# Side-chain substitutions in a minibinder against a DUF3846 domain

A surface that mixes charged side chains, exposed backbone and hydrophobic patches sets a binder two tasks. It must cover the nonpolar groups closely, and it must compensate the polar ones for the water it displaces. The target here, a bacterial DUF3846 domain-containing protein, offered such a surface to a helical minibinder of 76 residues.

Target sequence: MRVLVVEPERRPEVREIDDSLKVMQEIVGGLIQPIYPFDDPVALVCNDEGKLMNLPANRGLRDKDGQFYDIVSGTFFLCGAPADSDHFTSLTPEQIEQYQERFCTPEMFWGMDGRIVCLPLEVD

Starting binder: SWRRLRALFRFRFEFRRLFFRYFVLGLDRDEYEREFDEIRRAFIAYFGLEYYRRFLRHVDFYRRQRILFARRFRGI

Co-folded model of the target and the binder:
């Protein structure tokens, strides 16, 4: 299964993985939590306990108005999730290109004056 | 069924999103309470009250995670 792995402070990486719970849990470092923040049939799979474990802030999720509604803690991956499928699938080449672009610039987060500040982290 | 599982993940997402907006971003308390009741009512309509009662441990778990994140993120 072809997925896009997004680690804190790193560019996304295309990876071929086994379609197994064990491998998915190893990638995220614990129990998995799929979420569906996209209009496309793509799942974001993250650590269900990531904030409890204080995993590093990775990427922000924003609504259509650009407002944060979550910050994903720890490593996550993207995979296909067609509405008519009972399992995750590979990303298409078009999806890989799209989401590599979307997540290519790592983000740094911290609190300032009771607000969350987010800045892009330039990586070579 | 897959539909029921996707609905469950949708409700998990809605609670997580609400708690982030309230505890991390400072959403207004009255708006928070209204949205909480809307999500709760929709959940009960879909899964029933008994299932919601068992689900409350997850609601509390997601709430605590956002409270802890807000504290750690703000340097408390």
């Amino acid at each position: 299964m072809r997925v896009l792995v997004v680690e804190p402070e790193r560019r996304p990486e295309v990876r071929e993985i086994d379609d197994s719970l064990k491998v998915m849990q190893e990638i995220v470092g614990g129990l998995i939590q799929p979420i569906y923040p996209f209009d496309d049939p793509v799942a974001l799979v993250c650590n269900d306990e990531g904030k409890l474990m204080n995993l590093p802030a990775n990427r922000g999720l924003r609504d259509k108005d650009g407002q944060f509604y979550d910050i994903v803690s720890g490593t996550f991956f993207l995979c296909g999730a067609p509405a008519d499928s009972d399992h995750f699938t590979s990303l298409t080449p078009e999806q890989i290109e799209q989401y590599q672009e979307r997540f290519c610039t790592p983000e740094m987060f911290w609190g300032m004056d009771g607000r969350i500040v987010c800045l892009p982290l330039e990586v070579d | 069924s897959w539909r029921r599982l996707r609905a469950l993940f949708r409700f998990r997402f809605e609670f997580r999103r609400l708690f982030f907006r309230y505890f991390v971003l400072g959403l207004d308390r009255d708006e928070y309470e209204r949205e909480f009741d809307e999500i709760r009512r929709a959940f009960i309509a879909y899964f029933g009250l008994e299932y919601y009662r068992r689900f409350l441990r997850h609601v509390d778990f997601y709430r605590r995670q956002r409270i802890l994140f807000a504290r750690r993120f703000r340097g408390i």

No experiment stands behind the structures or binding outcomes described here; all are computed predictions. Each mutant was compared with the reference, meaning the best design up to that point, and a substitution was carried forward only where stated.

1. The first mutant carried W2->N in helix 1 of the binder. The tryptophan had rested against target S85 and D86 and hydrogen-bonded to the S85 backbone. Predicted binding showed essentially no change from the reference. Asparagine made no lasting contact, while binder R6 gained a hydrogen bond to the backbone of target A83. Either the tryptophan contributed little or the new bond offset its loss.

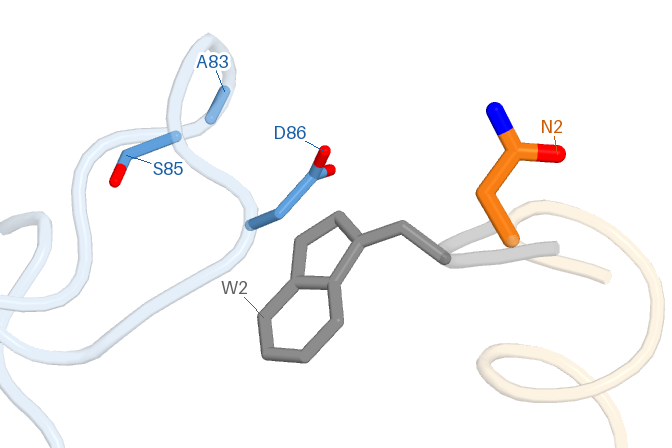
W2->N near target A83, S85 and D86, with the old side chain in gray, the new one in orange and target residues in blue. The close-ups each come from a single predicted structure, whose polar contacts are dashed; the text goes by what most predictions agree on, which may be fewer bonds.

2. Binder F20, also in helix 1, lay against target F68, Y69, D70 and I71. After F20->W, the binder was predicted to hold the target more loosely than the reference did. The mutant could not be placed reliably on the target, so its contacts were unknown. The larger indole may have fitted poorly in a space that accommodated a phenyl ring.

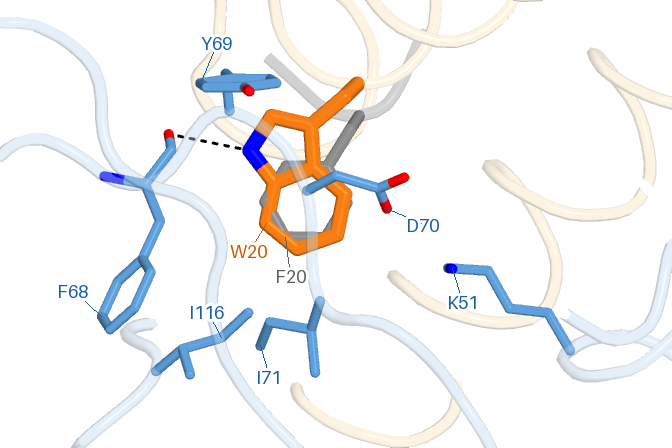
F20->W with target K51, F68, Y69, D70, I71 and I116.

3. In helix 3, binder Q65 hydrogen-bonded to the backbone of target D48, K51 and L52 and packed against E49, K51 and L52. With Q65->I, the binder was expected to bind worse. No dependable model of the complex emerged. Isoleucine is shorter, branched and nonpolar, and was presumably ill suited to reaching a stretch of polar backbone.

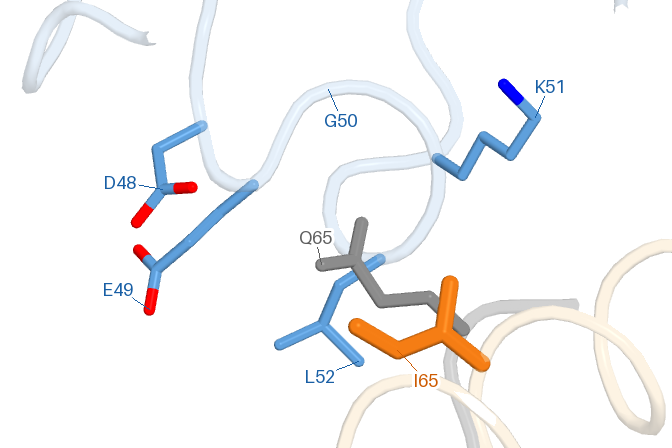
Q65->I beside target residues D48 through L52.

4. The substitution F13->L replaced a helix 1 ring that touched target I35 and Y69. Its effect on predicted binding was detrimental. The bound arrangement was uncertain, but since leucine is also hydrophobic, the result suggested that this position needed the size or flat face of the ring.

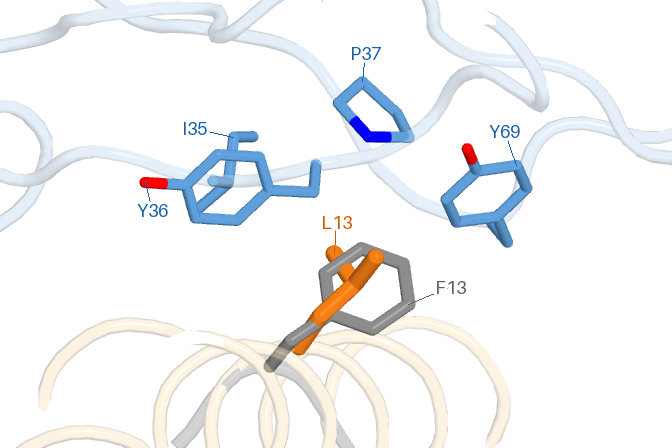
F13->L with target I35, Y36, P37 and Y69.

5. Q65->E put a carboxylate in place of the binder amide that bonded to the backbone of target D48, K51 and L52. In predicted binding, this mutant was about level with the reference. Glutamate only grazed those residues, but elsewhere binder R12 formed a salt bridge with target D48, and binder R16 traded packing on target Q33 for a hydrogen bond to the D48 backbone. Binder F61 shifted from target E49 to L52, and binder F20 lost target F68. Keeping glutamine's shape, together with the new polar contacts, may have made up for the missing bonds.

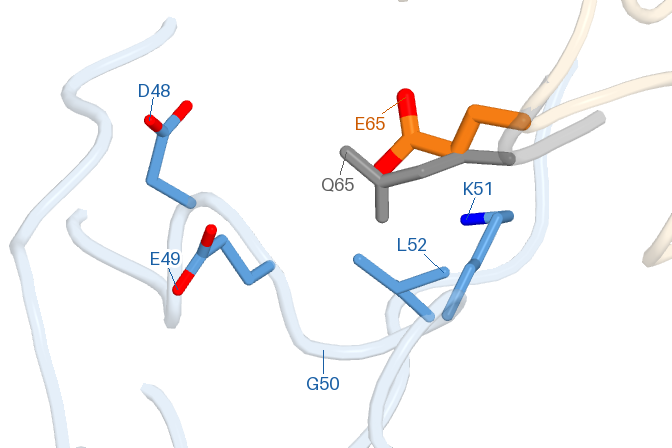
Q65->E beside target residues D48 through L52.

6. F20->Y added a hydroxyl to the binder ring that sat against target F68 through I71. After this substitution, the modelled hold on the target was far looser than that of the reference. No trustworthy placement was obtained to show why. One possibility was that the hydroxyl crowded the site or was buried without a hydrogen-bonding partner.

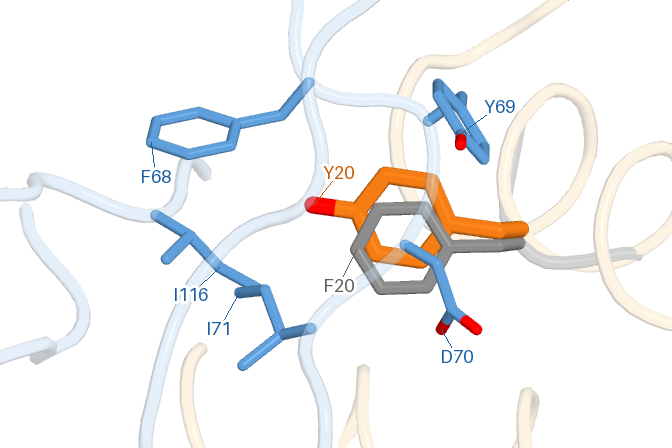
F20->Y with target F68, Y69, D70, I71 and I116.

7. Binder R66, in helix 3, leaned against target K51, bringing positive charges close together. With R66->Y, the binder was predicted to bind far better, and this mutant became the reference. Tyrosine kept the contact with K51 and also touched and hydrogen-bonded to target D70. Binder Y62 gained a hydrogen bond to target D48, while binder R16 left target Q33 and itself approached the like charge of K51. Exchanging repulsion for a hydrogen bond at position 66 probably outweighed that cost.

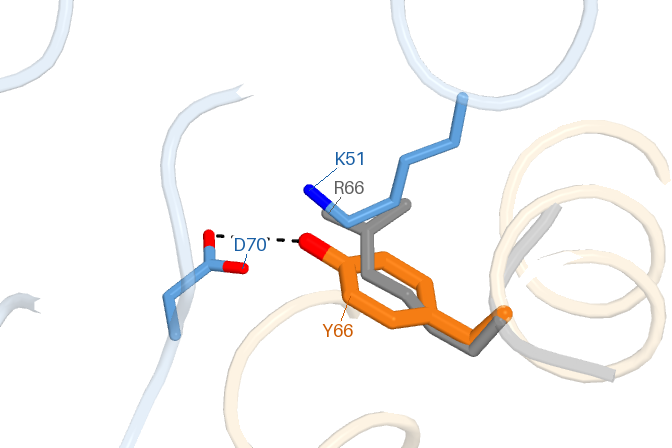
R66->Y with target K51 and D70.

8. Q65->D placed a short acid where the binder's glutamine had reached the backbone of target D48, K51 and L52. The effect on computed binding was strongly detrimental. Aspartate retained only a contact with L52. Glutamate had been tolerated, albeit in the earlier reference, so insufficient reach was a likelier explanation than charge alone.

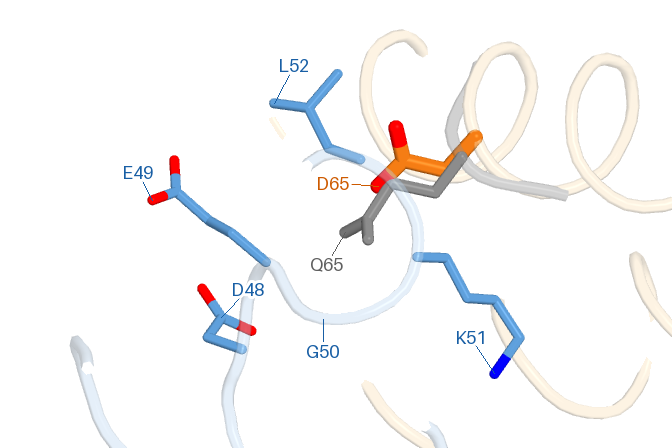
Q65->D beside target residues D48 through L52.

9. F61->K altered a helix 3 residue that, in the current reference, lay against target E49 and L52. The prediction was an improvement, and the substitution was carried forward. Lysine preserved both contacts and formed salt bridges with target D48 and E49. Binder R12 also settled against target Q33, and binder Y62 against D48. Lysine appeared to suit this acidic patch because its methylene groups could still pack while its amino group paired with the carboxylates.

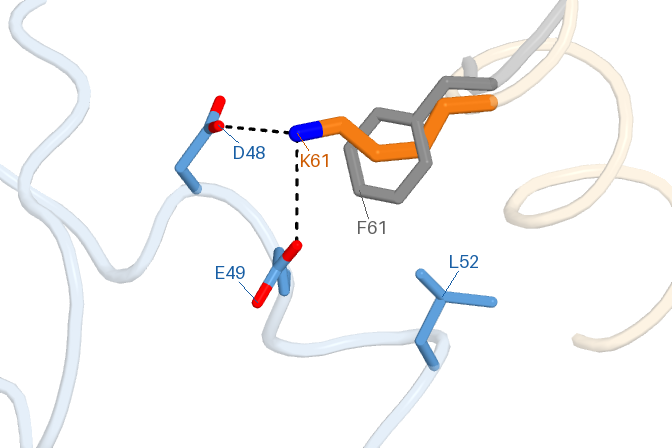
F61->K with target D48, E49 and L52.

10. Near the end of helix 3, binder F73 contacted the target strand residues F109, W110, G111 and I116. After F73->L, the binder was predicted to hold on more tightly, making this mutant the reference. Leucine stayed against F109 and W110, and its backbone hydrogen-bonded to that of G111, while binder L25 picked up the contact with I116. The smaller side chain may have let the main chains approach closely enough to bond.

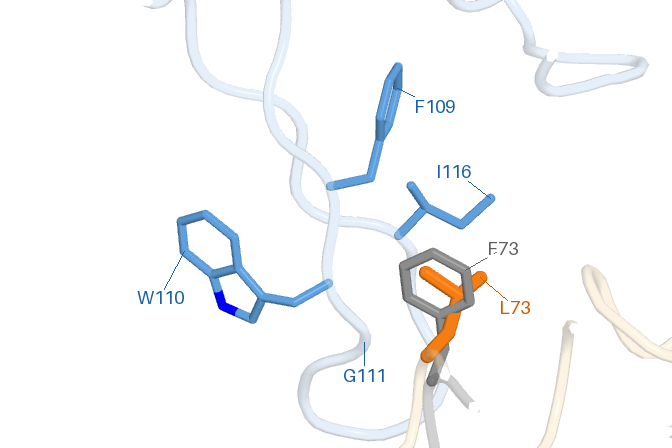
F73->L with target F109, W110, G111 and I116.

11. Binder R12, in helix 1, rested on target Q33. With R12->K, the binder was expected to bind about equally well. Lysine made the same contact, which suggested that the guanidinium group offered nothing here that another long, basic side chain could not.

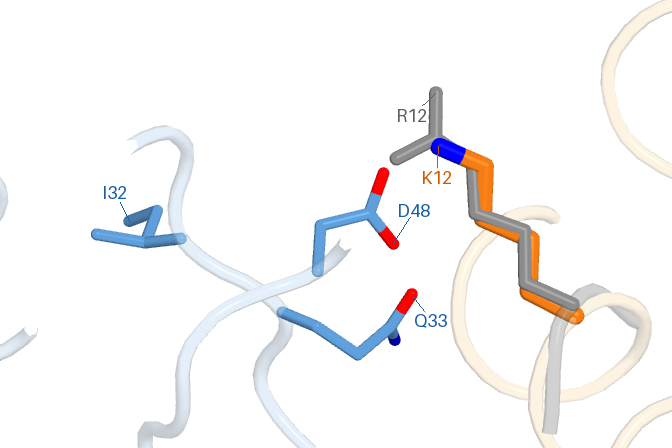
R12->K with target I32, Q33 and D48.

12. Q65->W introduced a bulky ring at the binder position that bonded to the backbone of target D48, K51 and L52. The predicted effect on binding was severely detrimental. Tryptophan touched target E49 and L52 but made none of those bonds. Binder K61 also lost its salt bridge to D48, and binder F20 and L25 both lost target I116. Such scattered losses suggested that the indole had nudged the binder out of position.

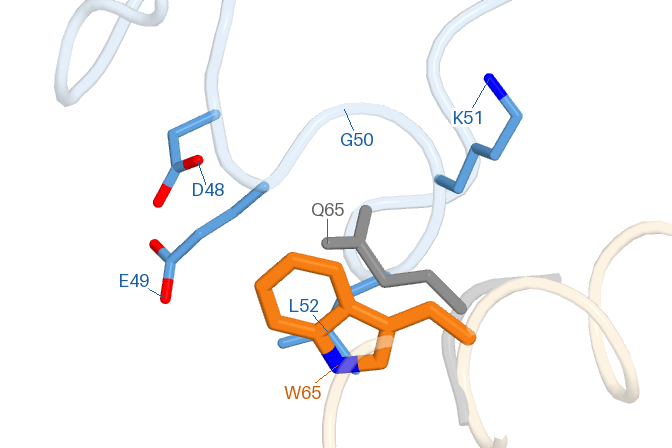
Q65->W beside target residues D48 through L52.

13. F69->S removed a helix 3 ring that covered target K51 and I71. Computed binding showed a regression from the reference. Serine reached only K51, and new contacts of binder L25 with target Q67 and of binder L73 with target I71 did not make up the difference. A small polar group probably left this nonpolar surface poorly covered.

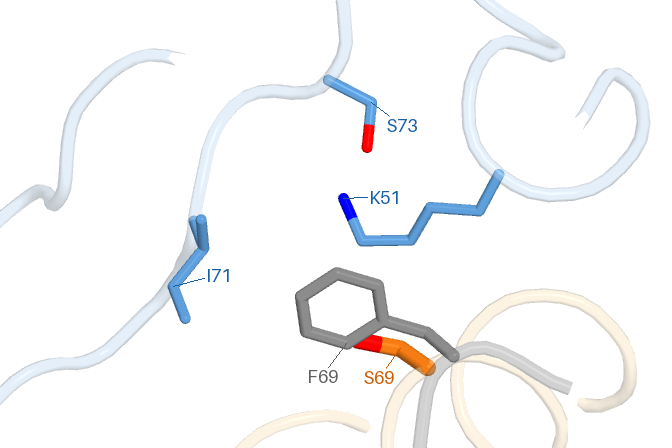
F69->S with target K51, I71 and S73.

14. By this stage binder F20 touched target I116 as well as F68 through I71. After F20->K, the binder's predicted grip was far looser than that of the reference. The mutant had no reliable bound structure. A flexible, charged chain was presumably a poor replacement for a phenyl ring among mostly hydrophobic neighbors, even with target D70 nearby.

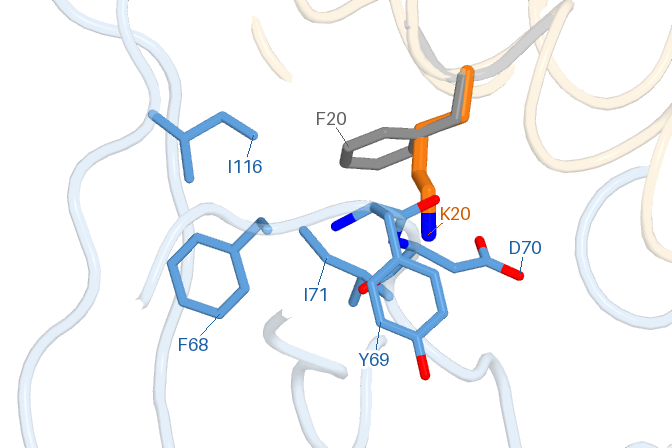
F20->K, laid onto the pose of the reference, with target F68, Y69, D70, I71 and I116.

15. Q65->H exchanged the binder amide, bonded to the backbone of target D48, K51 and L52, for an imidazole. With this substitution, the binder was predicted to bind worse. Histidine lay against target E49 and L52 without hydrogen-bonding, and binder K61 no longer packed against E49. Although histidine can donate hydrogen bonds, its rigid ring probably could not follow the path of the slender glutamine.

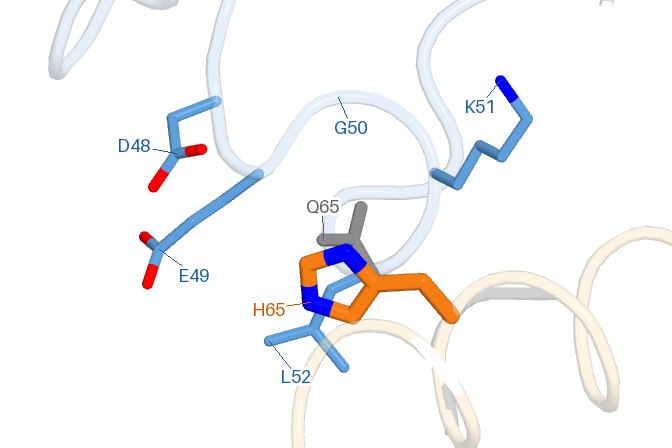
Q65->H beside target residues D48 through L52.

16. R71->Y changed a residue of binder helix 3 that had no persistent contact with the target. The effect on predicted binding was neutral. Tyrosine likewise found no partner, as would be expected of a position outside the interface.

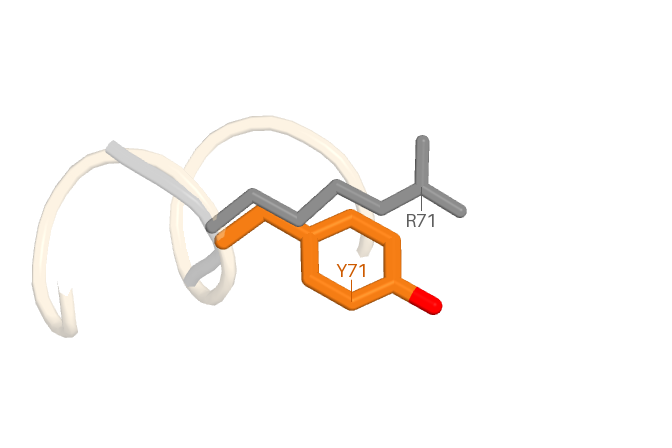
R71->Y, with no target residue close enough to be drawn.

17. R74->L changed another helix 3 arginine that lacked a stable partner on the target. Predicted binding improved on the reference, and the substitution was kept. Leucine packed against target G114 and R115, while binder L25 lost its contact with target I116. An uncharged side chain could plausibly lie along R115 where another arginine would have been repelled, thereby extending the interface.

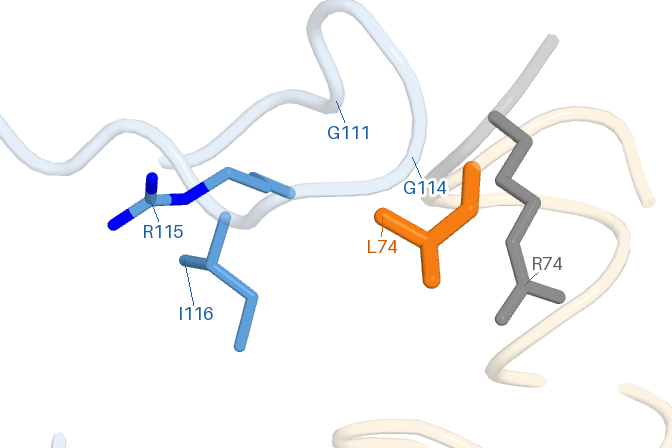
R74->L with target G111, G114, R115 and I116.

The best design of the series carried R66->Y + F61->K + F73->L + R74->L. It was predicted to bind far better than the starting binder, and its interface was modelled with confidence.

Final binder: SWRRLRALFRFRFEFRRLFFRYFVLGLDRDEYEREFDEIRRAFIAYFGLEYYRRFLRHVDKYRRQYILFARRLLGI

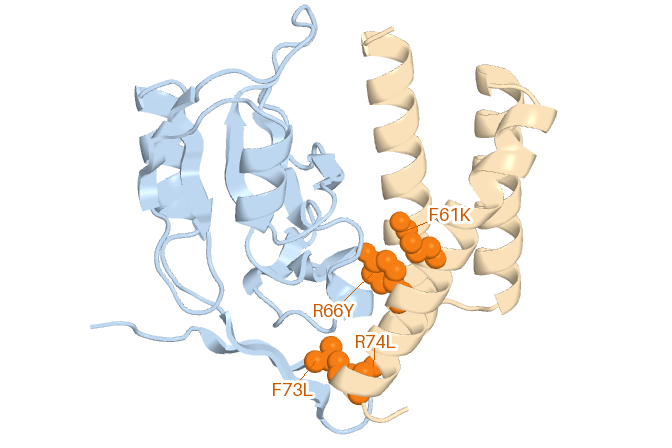
The whole final complex, with the target in pale blue, the binder in pale orange and the side chains that differ from the start as orange spheres.

In binder helix 1, the predictions favored phenylalanine at positions 13 and 20, over the target surface formed by I35, F68 through I71, and I116. Leucine fell short at 13, and tryptophan, tyrosine and lysine all did so at 20. Binder positions 2 and 12, like 71 in helix 3, tolerated the one substitution tried at each.

In helix 3, they favored a close match to the target segment from D48 to L52: lysine at 61 to pair with the acids, glutamine at 65 to reach the backbone, tyrosine at 66 to span target K51 and D70, and phenylalanine at 69 to cover target K51 and I71. Leucines at 73 and 74 suited the target region from F109 to I116. The features to avoid, by these predictions, were a positive charge at 66, a small polar residue at 69, added bulk or polarity at 20, and a short, branched or ring-bearing side chain at 65, where only the similarly shaped glutamate kept pace with glutamine.